Designing a minibinder against a PRD domain-containing protein from Bacteroidota

Target sequence: MKTASVKELKDELKYKDEKELINIVLRLSRFKKENKELLTYLLFEAHHEDDYVESVKAKLDEQFLSVNTRNIYYAKKGIRKILKEAKKFIRYSGNKETEVAILIHFCKLLQDFQPYYSQSKVLRDICTRQIVLIKVRISTLHEDLQYDFEQELNMIDY

Starting minibinder: SEEEDLAAGLAGRIPYMAQAVVDELRSGRAREIKEKIAALASRLTVEDLKEAVRSLRKLAQLARRPGAITREEGRRKLQEIYEWVAEKAGQ

This is the structural model for those sequences.
Amino acid sequence: MKTASVKELKDELKYKDEKELINIVLRLSRFKKENKELLTYLLFEAHHEDDYVESVKAKLDEQFLSVNTRNIYYAKKGIRKILKEAKKFIRYSGNKETEVAILIHFCKLLQDFQPYYSQSKVLRDICTRQIVLIKVRISTLHEDLQYDFEQELNMIDY
Amino acid sequence: SEEEDLAAGLAGRIPYMAQAVVDELRSGRAREIKEKIAALASRLTVEDLKEAVRSLRKLAQLARRPGAITREEGRRKLQEIYEWVAEKAGQ
Repeated sequence: MKTASVKELKDELKYKDEKELINIVLRLSRFKKENKELLTYLLFEAHHEDDYVESVKAKLDEQFLSVNTRNIYYAKKGIRKILKEAKKFIRYSGNKETEVAILIHFCKLLQDFQPYYSQSKVLRDICTRQIVLIKVRISTLHEDLQYDFEQELNMIDY
Repeated sequence: SEEEDLAAGLAGRIPYMAQAVVDELRSGRAREIKEKIAALASRLTVEDLKEAVRSLRKLAQLARRPGAITREEGRRKLQEIYEWVAEKAGQ
């Protein structure tokens, strides 16, 4: 089945009334969990970006406390899962400042995830890769923000 | 069980989290307090262990920031964490 272009979809949606649009959006939200989560962000959280960032940080804090550390393989799996979740929350916002703030916080939690961080090159490599990405993202921010984020990054880039 | 594994993992992290505070405070008295906390970690429930890790992490981060806390304030906060841990451990 061929999909319609974005232009065709826009043109058809313009003819829908409010009730029809709400029904279409609600059906999309029920189709996938991620659609429901994105709609929740857009409706309730997009106007409170600082609060959203703090809520994501709190979720990451709890997830790191709940990682299964029975052995190093479970710990690595848990950390990769947390990073995947963090990137999902970043993607809902699309805000570059939010991405930098959340990834810096993830790296701090990972470095504090001792003794496993010190004992595993895999965990240290995960952190290094995020630090490289964070540096690139900081360079795309407005100059006023770069200084503050660079200071935070310098505390974890060792 | 998963709960037992989580408790053991969190308890094993407590000495390292407390040592991070000791390193920032550079105090022999802080080391004594850390040892007391570590000795009680195995008696805590999962939820109390999570709170202990959270508290120790926050104190270590505070102690790392230049000028944010004095050695005496840091030691007093570490003592408060020990007292809370001791209460939860049934001491």

All structures and binding effects described here are computed predictions, and none comes from a laboratory measurement.

1. Problem: The starting design is the first incumbent, or best design so far. Its L10, in helix 1, only grazes target L65. Would the L10→I candidate be predicted to bind better or worse? Solution: Worse. I10 still grazes L65, and binder R54 gains packing there, but binder R13 loses its packing against target Y116 and binder K50 its hydrogen bond to target S66. Branching close to the backbone may nudge the helices out of place.

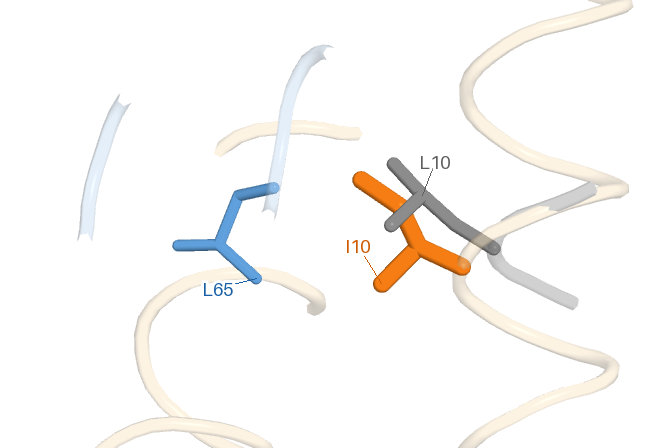
Binder swap L10→I beside target L65, with the old side chain gray, the new one orange and the target residue blue. Dashes in these pictures mark polar contacts in a single prediction; a bond that most other predictions lack is treated as absent in the text.

2. Problem: Binder R13, in helix 1, lies against target F113 and Y116. Say we make R13→I: gain, loss or no real change in predicted binding? Solution: A large loss. No reliable bound arrangement emerges. Isoleucine probably lacks the reach that lets arginine lie along these aromatic rings.

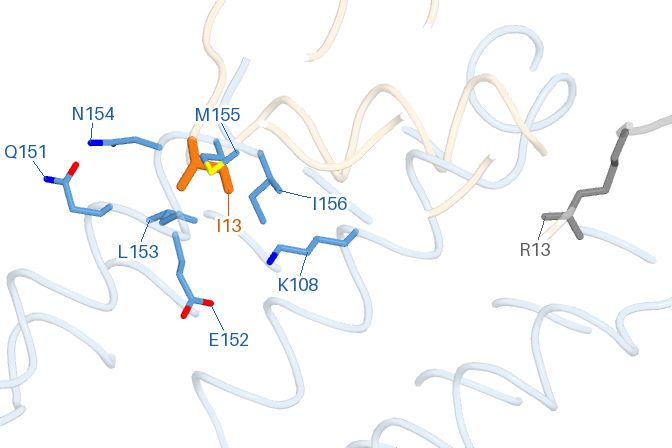
R13→I overlaid on the incumbent's pose, with target K108 and Q151 through I156.

3. Problem: Binder Y16, in helix 1, rests on target P115. True or false: Y16→Q weakens predicted binding. Solution: True, and greatly. The candidate cannot be placed on the target with confidence. Aromatic rings stack well against proline, and glutamine presumably offers too little flat surface.

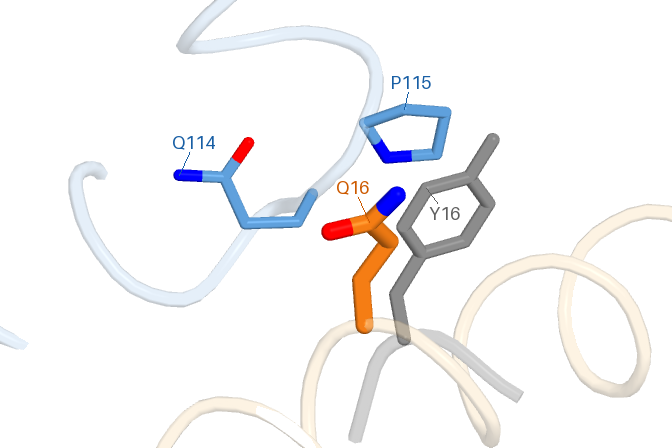
Y16→Q with target Q114 and P115.

4. Problem: Y16→M puts a flexible, nonpolar chain in place of the binder ring that meets target P115. Is this candidate predicted to bind less well than the incumbent? Solution: Yes, far less well. Its position on the target is uncertain, which suggests that hydrophobicity alone cannot replace the ring's shape.

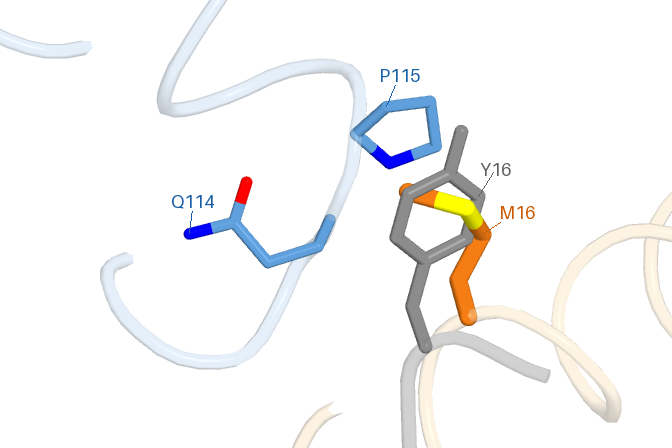
Y16→M with target Q114 and P115.

5. Problem: Binder K50, in helix 3, meets three target residues, through a salt bridge to E62, packing against L65 and a hydrogen bond to S66. Is K50→L expected to increase affinity? Solution: No, a large decrease is expected. No convincing complex forms. Leucine could plausibly pack against L65, but it can make neither polar interaction, which may account for the drop.

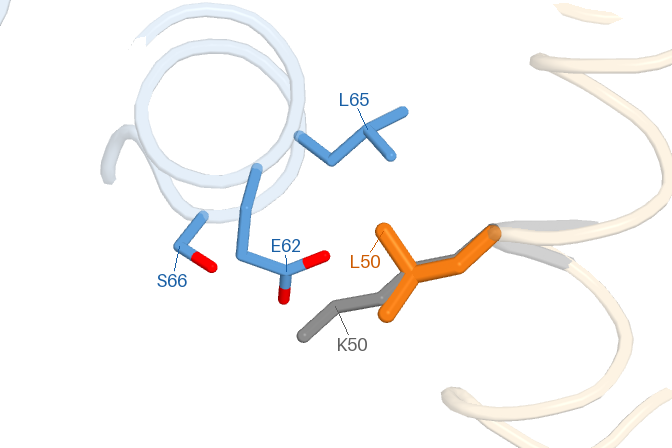
K50→L overlaid on the incumbent's pose, with target E62, L65 and S66.

6. Problem: Y16→H exchanges the binder ring resting on target P115 for a different aromatic ring. Would predicted binding be better or worse than the incumbent's? Solution: Far worse. The candidate finds no dependable placement. Histidine is smaller and more polar than tyrosine, so simply having a ring appears insufficient.

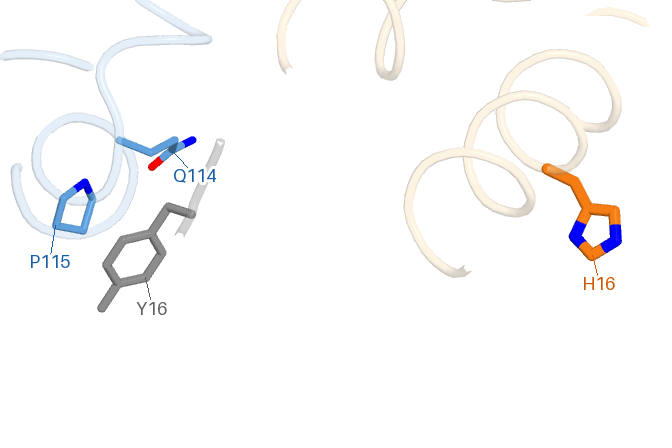
Y16→H overlaid on the incumbent's pose, with target Q114 and P115.

7. Problem: Binder Q61, in helix 3, just brushes target D112. Say we introduce Q61→E: gain, loss or no real change in computed binding? Solution: A gain, and this candidate becomes the incumbent. E61 forms a salt bridge with target K108. Binder R13 also gains a hydrogen bond to the backbone of target D112, and binder R54 settles against target L65. The likely benefit is a negative charge that complements the lysine with almost no change in size.

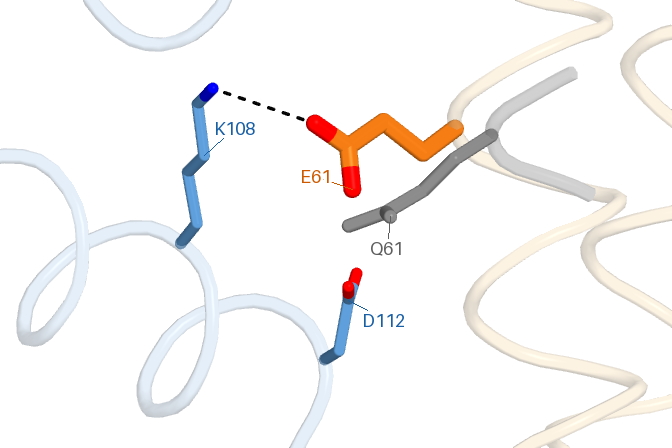
Q61→E with target K108 and D112.

8. Problem: In the incumbent, M17 of helix 1 sits against target D112. True or false: M17→R makes a weaker binder in the prediction. Solution: True, much weaker. No trustworthy complex results, although arginine can pair with aspartate. Binder R57 and R64 already engage D112, so another bulky positive group may crowd and repel them.

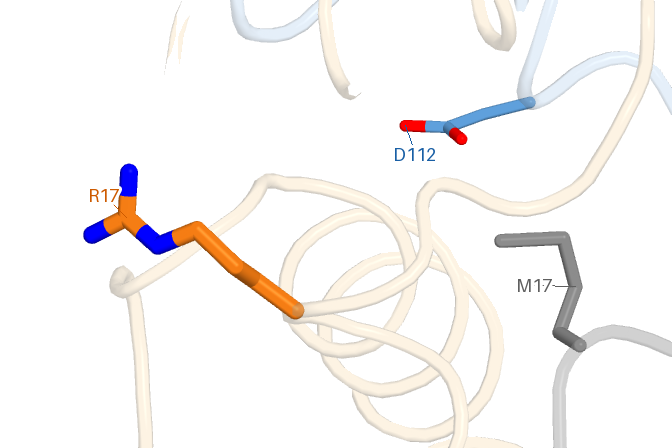
M17→R overlaid on the incumbent's pose, with target D112.

9. Problem: Binder Y16 now lies against both Q114 and P115 of the target. Is the Y16→R candidate modelled to bind less well than the incumbent? Solution: Yes, by a wide margin. How it would sit on the target is unresolved. Arginine has a flat tip, but its charge and flexibility probably make it a poor substitute for tyrosine on this uncharged stretch of loop.

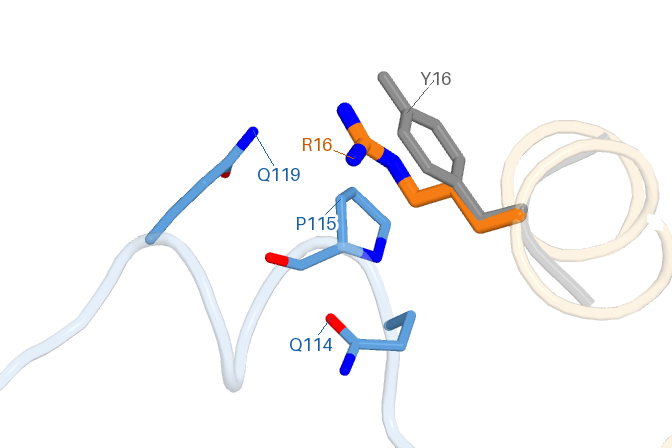
Y16→R overlaid on the incumbent's pose, with target Q114, P115 and Q119.

10. Problem: Binder R13 hydrogen-bonds to the target backbone at D112 and Q114 while lying against target F113 and Y116. Is R13→Q expected to raise affinity? Solution: No, a steep fall is expected. The prediction yields no clear binding mode. Glutamine can donate hydrogen bonds, but like isoleucine it is shorter than arginine and uncharged, so reach, charge or both seem to matter.

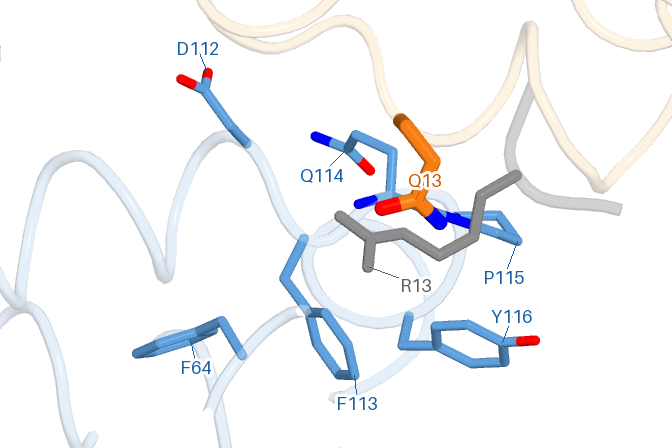
R13→Q overlaid on the incumbent's pose, with target F64 and D112 through Y116.

11. Problem: Binder G9, in helix 1, makes glancing contact with target T69 and Y116. Would the G9→A candidate be expected to bind better or worse? Solution: Far worse. A9 still skims T69, and the small change in contacts does not explain so large an effect. One possibility is that the helix passes too close to the target here to accept even a methyl group.

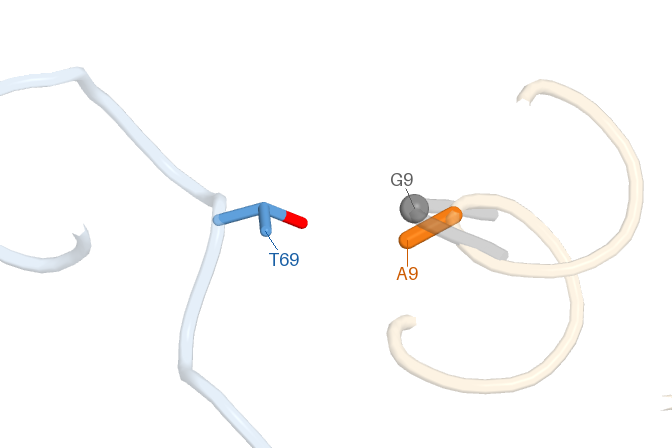
G9→A with target T69.

12. Problem: Binder G12, in helix 1, has no consistent contact with the target. Say we build in G12→I: gain, loss or no real change in predicted binding? Solution: A gain, so the new incumbent carries I12 along with E61. I12 packs against target P115, while binder R13 gives up its hydrogen bond to the backbone of target D112. Isoleucine probably fills empty space beside the proline, burying enough nonpolar surface to outweigh that loss.

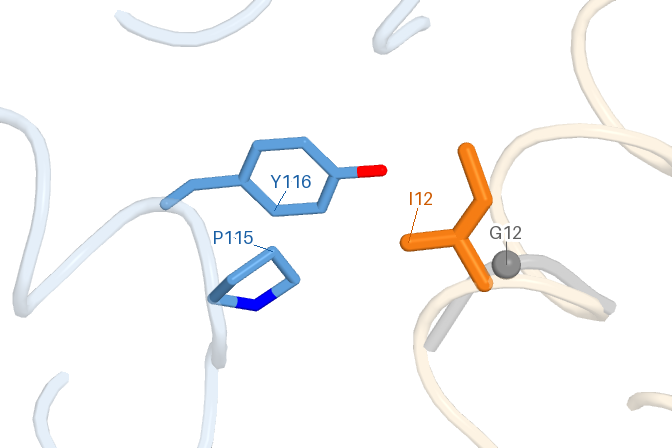
G12→I with target P115 and Y116.

13. Problem: Binder G9 still lies at the edge of contact with target T69 and Y116. True or false: G9→Y lowers predicted affinity. Solution: True, sharply. The candidate has no well-defined place on the target. Together with the alanine result, this suggests that position 9 has little room for any side chain.

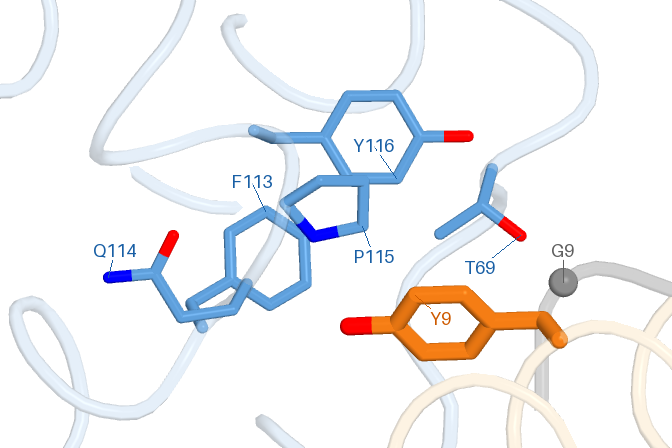
G9→Y with target T69 and F113 through Y116.

14. Problem: Binder V53, in helix 3, leans on target L65. Is the V53→Y candidate predicted to bind less well than the incumbent? Solution: No, it is predicted to bind better, and Y53 joins I12 and E61 in the incumbent. Y53 keeps the L65 contact and adds a hydrogen bond to the backbone of target D112. Elsewhere, binder K50 loses its salt bridge to target E62, and binder L10 and R57 lose their packing against target L65 and D112, respectively. A ring that covers the leucine while its hydroxyl reaches the backbone apparently more than compensates.

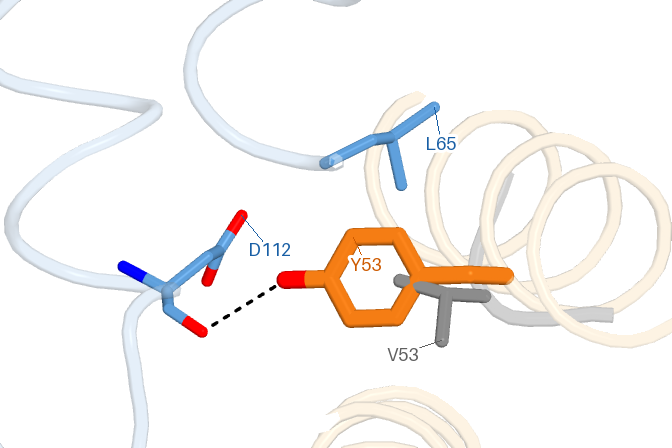
V53→Y with target L65 and D112.

15. Problem: Binder Y16 continues to cover target Q114 and P115. Is Y16→E expected to increase affinity? Solution: No, a large decrease is expected. E16 still meets both residues, but binder E61 loses its salt bridge to target K108. A carboxylate probably pays a price for shedding water against proline, so keeping the same neighbors need not preserve the quality of a contact.

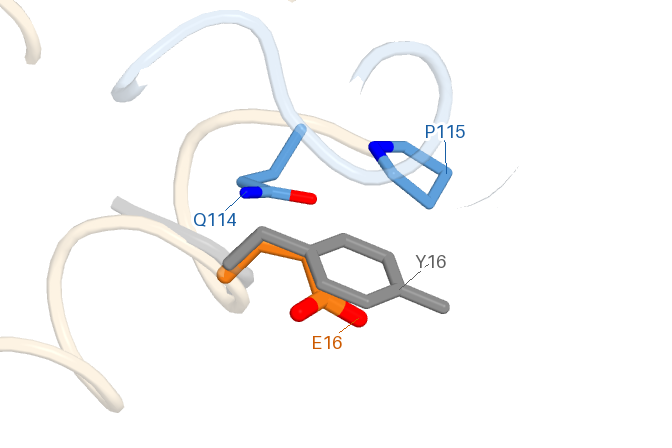
Y16→E with target Q114 and P115.

The best design overall combines G12→I, V53→Y and Q61→E. It is predicted to bind far better than the starting design, and its interface is modelled with confidence.

Final minibinder: SEEEDLAAGLAIRIPYMAQAVVDELRSGRAREIKEKIAALASRLTVEDLKEAYRSLRKLAELARRPGAITREEGRRKLQEIYEWVAEKAGQ

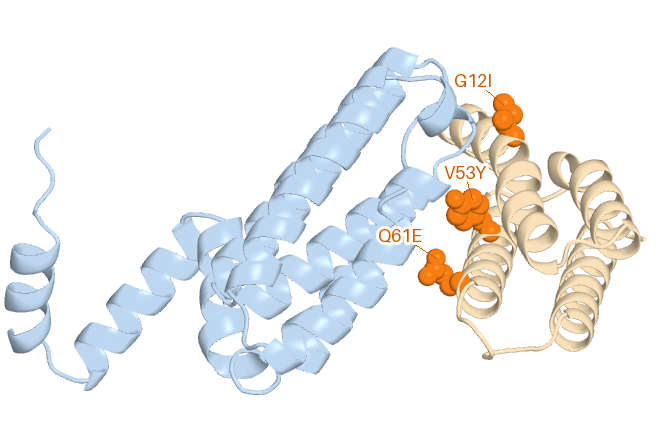
The whole final complex, with the target pale blue, the binder pale orange and the side chains from G12→I, V53→Y and Q61→E as orange spheres.

On binder helix 1, the predictions favor a close fit to the target stretch from F113 to Y116. Position 13 prefers arginine over isoleucine or glutamine, and in the final design it lies against target F113 and Y116 and hydrogen-bonds to the backbone of target F64. Position 16 prefers tyrosine against target Q114 and P115, with glutamine, methionine, histidine, arginine and glutamate all faring far worse. Position 12 benefits from nonpolar isoleucine beside the same proline, and position 17 does better with methionine than with arginine against target D112. Binder D5 forms a salt bridge with target R70 and binder L6 rests on target S66, though no swap tests either.

On binder helix 3, the predictions favor packing around target L65, flanked by complementary charges. Tyrosine at 53 supplies both packing and a backbone hydrogen bond. Glutamate at 61 pairs with target K108, despite the like charge of nearby target D112. Lysine is preferred to leucine at 50, although that comparison predates Y53, and in the final design K50 keeps only its packing against target L65. Binder R54 pairs with target E62, and binder R57 and R64 with target D112, but these arginines are likewise untested.

The predictions argue against shortening binder R13, replacing the ring of Y16, removing the charge at 50, or putting arginine at 17 merely because a target acid is near. They also treat the binder's glycines differently: added bulk helps at position 12, whereas position 9 is best left as glycine.